# A minibinder against a bacterial CinA C-terminal domain

The surface this binder covers has two parts: the exposed edge of a β-sheet and the face of a neighbouring helix. They belong to a bacterial CinA C-terminal domain-containing protein. The binder, 66 residues long, meets the sheet with its second strand and the helix with its second helix.

Target sequence: MAVKQDMETIEVIIGRLLRKRGWRLSIAESCTGGLIGHRITNVPGSSDYFDGGVITYSNDAKRELLKVPEETIATFGSVSHQTAVAMADGIRKLRGVEIGIGVTGIAGPAGGTAAKPVGLVYVALSSPVRVECKEFRFNGDREMIKLQASEAALNMLRRLLEEPVVV

Starting binder: QLSEEERERLRRRGRLRVRRDAGGRFHAVYEINGNDPDFTDILDVMFDEFDRIVEELRRRDRERRQ

Modelled complex:
Amino acid sequence: MAVKQDMETIEVIIGRLLRKRGWRLSIAESCTGGLIGHRITNVPGSSDYFDGGVITYSNDAKRELLKVPEETIATFGSVSHQTAVAMADGIRKLRGVEIGIGVTGIAGPAGGTAAKPVGLVYVALSSPVRVECKEFRFNGDREMIKLQASEAALNMLRRLLEEPVVV
Amino acid sequence: QLSEEERERLRRRGRLRVRRDAGGRFHAVYEINGNDPDFTDILDVMFDEFDRIVEELRRRDRERRQ
Repeated sequence: MAVKQDMETIEVIIGRLLRKRGWRLSIAESCTGGLIGHRITNVPGSSDYFDGGVITYSNDAKRELLKVPEETIATFGSVSHQTAVAMADGIRKLRGVEIGIGVTGIAGPAGGTAAKPVGLVYVALSSPVRVECKEFRFNGDREMIKLQASEAALNMLRRLLEEPVVV
Repeated sequence: QLSEEERERLRRRGRLRVRRDAGGRFHAVYEINGNDPDFTDILDVMFDEFDRIVEELRRRDRERRQ
């Protein structure tokens, strides 16, 4: 009945894992509109490990706030593996934190093409261990796609942090 | 902790496609129904599946090179 209800939220788990490593987190959001930062900051005391972030909704914001190369956006588009990685790397380096998250995608209902449909989302993590990026094809309305993207990003982060700490 | 039977059922409720880019790196496309009440568990199983597929493909590449 209540087994899932008894578990800590993913946001609380992430906070505990970040404290264990002594790592700080900053985030670069586009299609999620600040939802990831909102969820993280719901945890009391999250300022101990959460640096903050930016919402780079326009291409200019990605270039100016995160130093995403203009060529990356021009060549691959603002919704791409390469742009998500550049966003994650950009926020991590600009803030001097251990982990950067970059999220870009198409929440809809408009803005999709056959090649890049509504629901396409890239989530990148940049960390001392590695840089990784995953491509998702979510369904649902705009609000659901944003929620799914935030959940995917938090789960990618949790899994990275749950890896054994190498001594 | 999920049994292997439960993991297999969850794996089938999403779709994982693996692609190789021009640089030879493996990438996955994860297609998941956002209304699925087990969305998070499906994500985890699909992430594990991608890791397993990539390791197998790298192993086969090593064996073919001699």

Every structure and outcome here is computed, so each verdict reflects a predicted interface and not a laboratory measurement. Each step makes one or more swaps in the working design, the best binder so far, and is compared with it. Residues numbered up to 66 below are the binder's, and all higher numbers are the target's.

## The helix face and the sheet edge

Step 1 is Asp44Glu, in the binder's second helix. The aspartate forms salt bridges with the target's Arg158 and Arg159, along with a backbone hydrogen bond to Arg159. Computed binding goes up. Glutamate keeps the salt bridges and rests against Arg159 in place of the hydrogen bond. Its extra methylene probably lets the same charge reach the arginines more comfortably. Glu44 joins the working design.

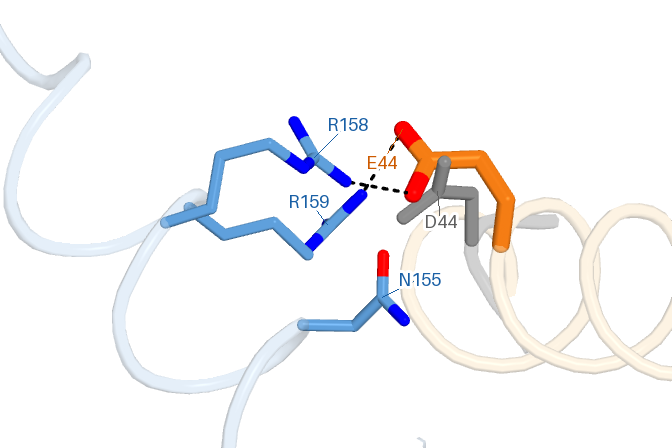
Asp44Glu beside Asn155, Arg158 and Arg159, with the old side chain in gray, the new one in orange and target residues in blue. Each close-up shows one of several predicted models, with close polar atoms joined by dashes; the description keeps to bonds found in a majority of the models.

Step 2, Ala28Ser, changes a second-strand residue that only grazes Glu135. The ranking is essentially unchanged. Serine brushes Lys134 and Glu135, and the binder's His27 now leans on His81, but the new hydroxyl finds no steady partner on the target. Ala28 stays.

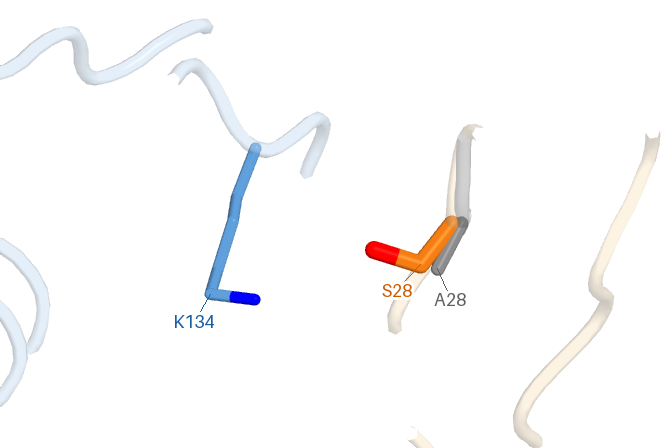
Ala28Ser next to the target's Lys134.

Step 3 combines Leu43Pro and Phe47Ala, a helical turn apart. Leu43 lies against Phe136, Ala152 and Asn155, while Phe47 covers Lys134, Phe136, Met156 and Arg159. The predicted loss is large, and the model cannot place the binder with confidence. Proline tends to disrupt a helix and alanine removes a broad nonpolar surface, so either could be responsible. Both are discarded.

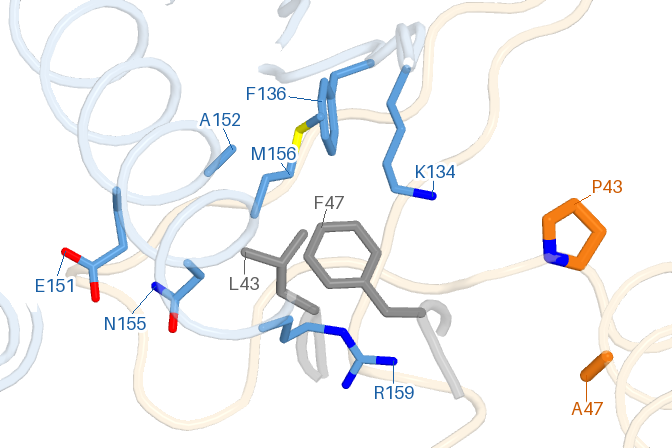
Leu43Pro and Phe47Ala laid onto the working design's pose, near Lys134, Phe136, Ala152, Met156 and Arg159.

In step 4 the swap is Ile32Trp, at a strand position whose backbone hydrogen-bonds to that of Arg137. This variant ranks far lower. The binder adopts a different pose, with the tryptophan only skimming Pro128, Val129 and Arg130. Isoleucine favors β-strands, and the bulky indole may be incompatible with the original strand pairing. Ile32 is retained.

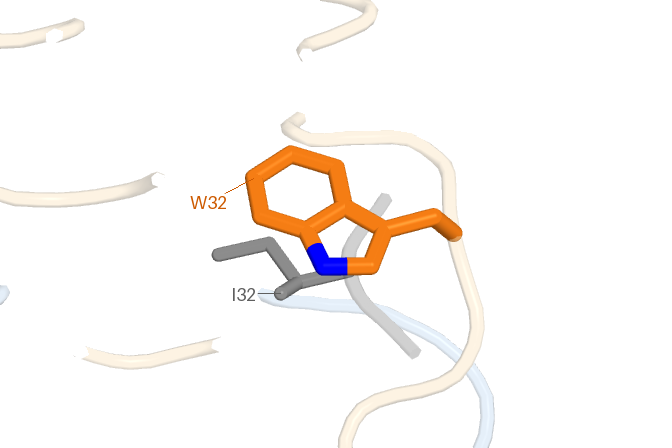
Ile32Trp with the earlier binder laid onto the variant's pose, where no target residue is close enough to draw.

Step 5 pairs Leu43Phe with Phe47Tyr, enlarging both of the side chains that lie over Phe136. Computed binding drops sharply. No reliable pose emerges, so there are no new contacts to read. Crowding is plausible, as is the cost of putting a hydroxyl in a nonpolar site, and neither swap is kept.

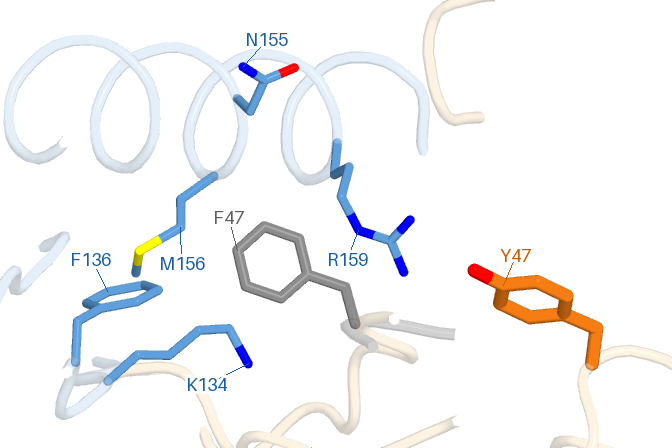
Phe47Tyr, from the step 5 pair, laid onto the working pose among Lys134, Phe136, Asn155, Met156 and Arg159.

Step 6 makes Glu31Gln and Phe47Arg. Glu31 rests on Arg137, and Phe47 occupies the patch around Phe136 and Met156. The result is a large predicted loss, with the binder's placement uncertain. Arginine would bring positive charge between Lys134 and Arg159, while glutamine removes a negative charge beside Arg137. Both changes look unfavorable, though their shares cannot be separated, and the pair is dropped.

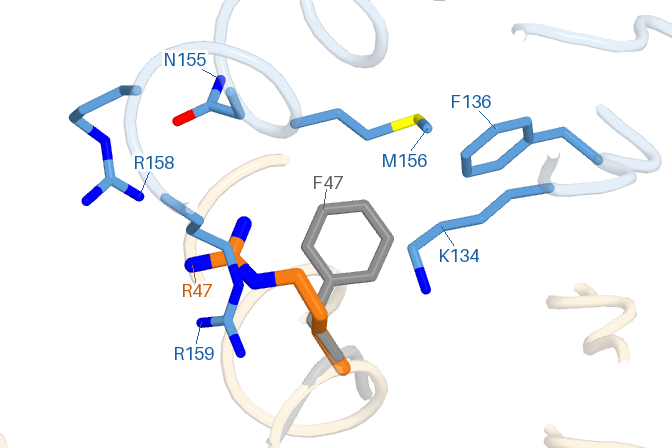
Phe47Arg laid onto the working pose, with Lys134, Phe136, Met156, Arg158 and Arg159 around it.

## The paired strand and the arginine rim

Step 7 brings Val29Thr and Glu55Ala. Val29 sits against Glu135 and Arg137 on the target's edge strand, whereas Glu55, in the second helix, has no lasting target contact. The variant ranks higher. Threonine preserves valine's branched shape and its packing, and adds a hydrogen bond to Glu135. Ala55 makes no steady contact either. The hydrogen bond is the likelier explanation, although the swaps are not tested apart. Both are carried forward.

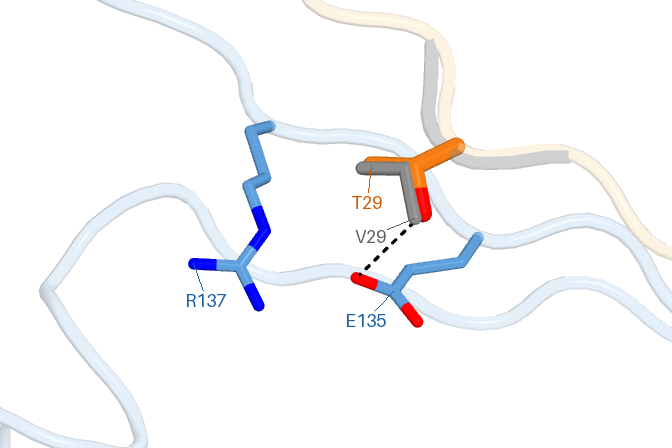
Val29Thr alongside the target's Glu135 and Arg137.

Step 8 joins Tyr30Phe to Glu44Asp. Tyr30 hydrogen-bonds to Lys134, lays its ring on Lys134 and Phe136, and pairs its backbone with Glu135 and Arg137. Glu44 bridges to Arg158 and Arg159. Computed binding goes down. Phe30 keeps the packing and backbone pairing but loses the bond to Lys134, and Asp44 returns to its original contacts. Since aspartate already ranked below glutamate in step 1, the loss cannot be pinned on the missing hydroxyl. The working design stands.

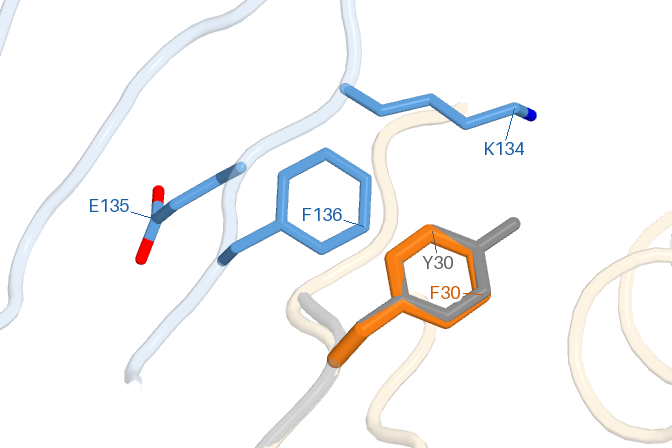
Tyr30Phe against Lys134, Glu135 and Phe136.

Step 9 tries Arg17Tyr with Asp51Trp. Arg17, on the binder's first strand, sits near the like charge of Arg137, and Asp51, on the second helix, forms a salt bridge with Arg159 in the working design. A large predicted loss follows, and the model settles on no trustworthy pose. Any relief of repulsion at position 17 may be outweighed by the lost salt bridge or by the added bulk. Neither swap is adopted.

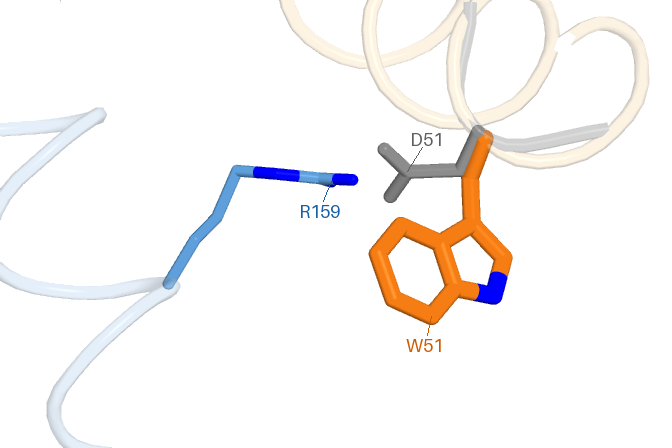
Asp51Trp laid onto the working pose beside Arg159.

Step 10 is Asp51Asn alone, which replaces this partner of Arg159 with a neutral residue of nearly the same shape. It ranks much lower. The binder shifts to another pose, where Asn51 touches Phe76 and hydrogen-bonds to Gln82. Because size hardly changes, the negative charge appears to help hold the helix at its original site, which would also fit step 9. Asp51 remains.

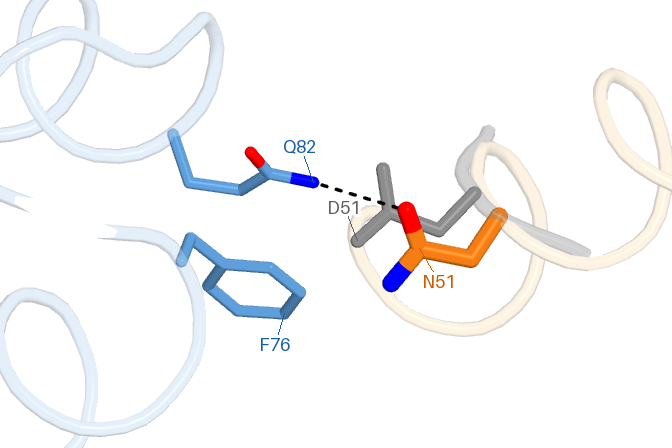
Asp51Asn near Phe76 and Gln82, with the earlier binder laid onto the variant's pose.

## Between the sheet and the helix

Step 11, Leu43Tyr, alters the side chain that nestles against Phe136 and Ala152. Computed binding falls steeply, and no dependable pose is found. The space between the target's strand and helix probably suits a compact, branched hydrocarbon better than a long, rigid ring with a polar tip. The swap is set aside.

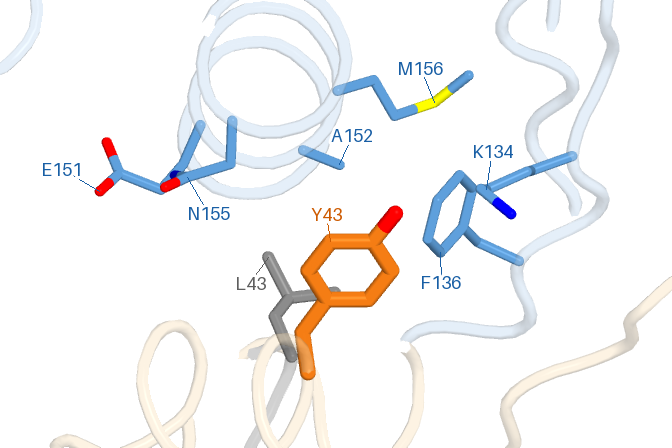
Leu43Tyr laid onto the working pose, near Phe136, Glu151, Ala152, Asn155 and Met156.

Step 12 is Tyr30Lys, at the strand residue that covers Lys134 and Phe136 and hydrogen-bonds to the lysine. The predicted loss is severe, leaving the binder without a well-defined position. Lysine could in principle make the same backbone bonds, but it lacks the flat ring and would put a positive charge beside Lys134. Those are the likely costs, and Tyr30 stays.

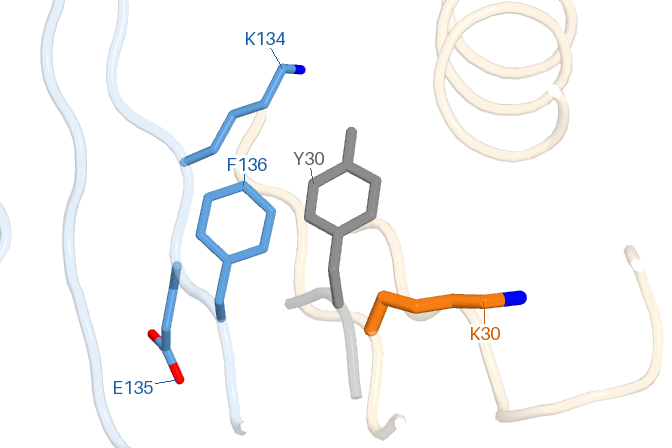
Tyr30Lys laid onto the working pose next to Lys134, Glu135 and Phe136.

Step 13 changes two peripheral residues with His27Ile and Asn35Asp. His27, on the second strand, lightly touches His81, while Asn35, in the following loop, brushes Asn139, Gly140 and Met144. This design ranks lower. Ile27 still just reaches His81, Asp35 has no steady contact, and the binder's Arg19 gains a salt bridge with Glu135. These modest shifts do not clearly explain the loss. Neither swap is kept.

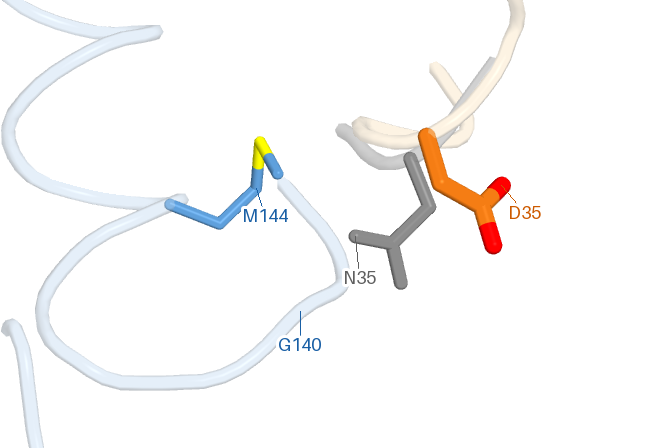
Asn35Asp near the target's Gly140 and Met144.

Step 14 tests Phe47Tyr by itself. In the working design, the phenyl ring is surrounded by Lys134, Phe136, Asn155, Met156 and Arg159. Computed binding goes down a long way, and the pose becomes uncertain. The only addition is a hydroxyl, which may lack room or a hydrogen-bond partner in this site. This swap could account for step 5 on its own, so that step says little about Leu43Phe. Phe47 is retained.

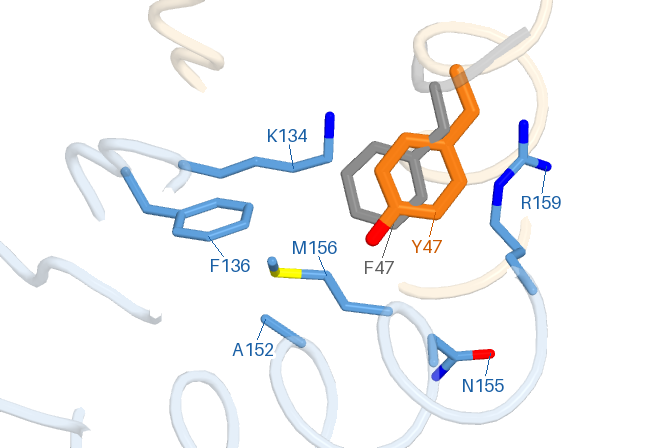
Phe47Tyr laid onto the working pose among Lys134, Phe136, Ala152, Asn155, Met156 and Arg159.

## The strand, the helix and the loop that links them

Step 15 combines Thr29Val and Tyr30Phe, at neighbors that hydrogen-bond to Glu135 and Lys134 respectively. The variant ranks far lower. Packing and backbone pairing survive, but both side-chain hydrogen bonds vanish. This suggests that the charged edge strand rewards polar partners as well as a matching shape, though the step does not show how much each hydroxyl contributes. Both hydroxyls stay in the working design.

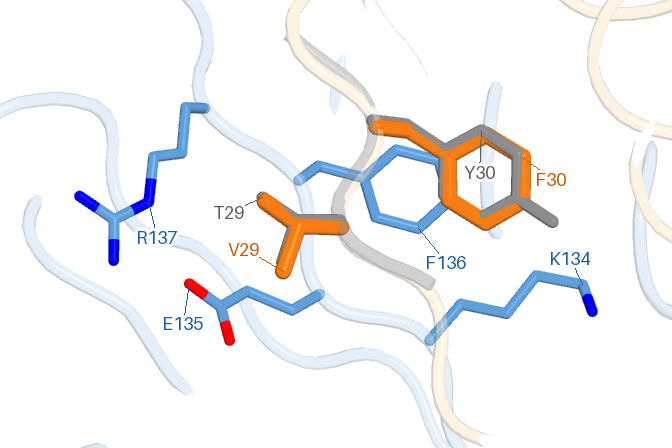
Thr29Val and Tyr30Phe along Lys134, Glu135, Phe136 and Arg137.

With Leu43Gly, step 16 removes the side chain that contacts Phe136 and Ala152. The outcome is a large predicted loss, with no convincing placement of the binder. Glycine would leave a cavity and tends to loosen helices. Taken with step 11, this points to a site that needs filling but has limited room. Leu43 remains.

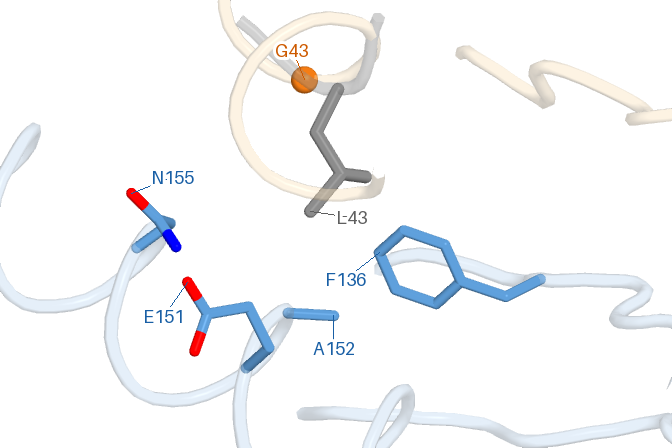
Leu43Gly laid onto the working pose beside Phe136, Glu151, Ala152 and Asn155.

Step 17 applies Tyr30Leu and Phe47Leu, replacing the two rings that rest on Lys134 and Phe136. Computed binding goes down, though the binder still docks. Leu30 keeps the packing and backbone pairing without the hydrogen bond to Lys134. Leu47 touches Lys134 and Arg159, making a backbone hydrogen bond to the latter, but no longer reaches Phe136, Asn155 or Met156. Elsewhere, the binder's Ala28 pairs its backbone with Glu135 and its Phe50 meets Lys134. Leucines seem to preserve enough nonpolar surface to hold the pose while fitting less completely. The pair is not carried forward.

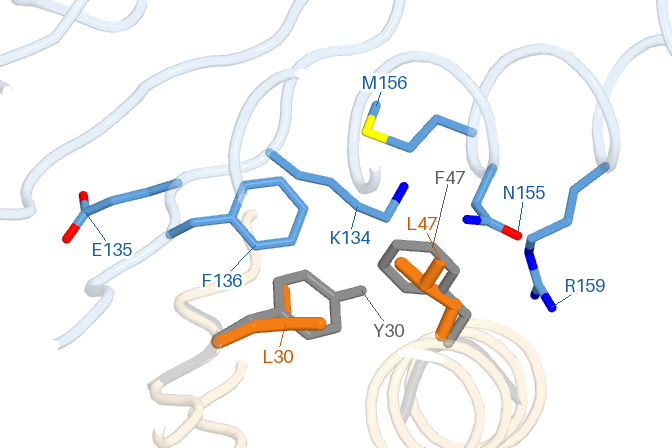
Tyr30Leu and Phe47Leu with Lys134, Glu135, Phe136, Asn155, Met156 and Arg159.

Step 18 is Gly34Ala, in the loop after the second strand. The glycine's backbone hydrogen-bonds to the backbone of Asn139 and to Gln148. The swap gives a predicted gain. Alanine keeps those bonds and settles against Met144 and Gln148, and the binder's Asn35 now rests on Met144 too. The methyl group probably fills a small gap and may also steady the loop. Ala34 is kept.

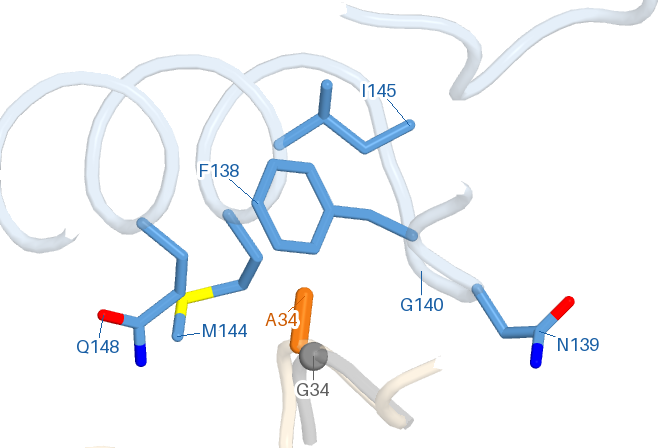
Gly34Ala among Phe138, Asn139, Gly140, Met144, Ile145 and Gln148.

## The whole interface

The best design overall carries Val29Thr, Gly34Ala, Asp44Glu and Glu55Ala. It ranks far higher than the starting binder, and its interface is predicted with confidence.

Final binder: QLSEEERERLRRRGRLRVRRDAGGRFHATYEINANDPDFTDILEVMFDEFDRIVAELRRRDRERRQ

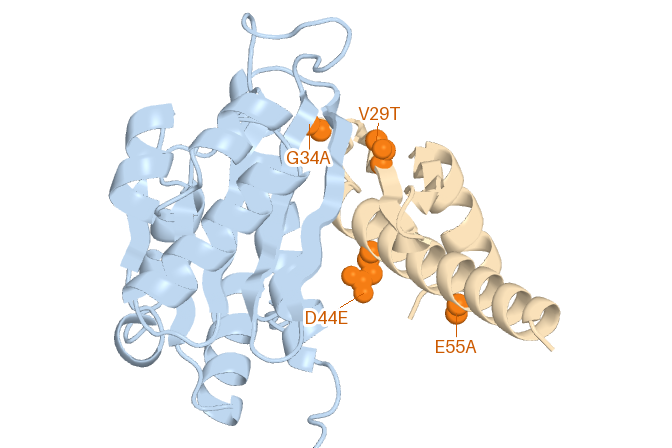
The final complex, with the target in pale blue, the binder in pale orange and the side chains that differ from the start as orange spheres.

## What this target wants

Along the sheet edge, the predictions favor a binder strand that pairs through the backbones of Tyr30 and Ile32 and continues to Asn139 through a loop with alanine at 34. They favor hydroxyl-bearing side chains on this strand, with Thr29 serving Glu135 and Tyr30 serving Lys134 while covering Phe136.

In the centre, they favor closely fitted nonpolar residues: leucine at 43 and phenylalanine at 47, over the target's Phe136, Ala152 and Met156. The binder's Phe39 and Thr40 also contact the target around Glu151, but their preferences are untested. At the rim, the target's Arg158 and Arg159 call for negative charge, supplied by Glu44, Asp51 and the untested Asp48.

The predictions argue against tyrosine or glycine at 43, a hydroxyl on the ring at 47, lysine at 30, tryptophan at 32, neutralizing Asp51, and stripping both hydroxyls from positions 29 and 30. The predicted gains come with small changes that preserve the existing fit while adding a little reach, a hydrogen bond or a methyl group.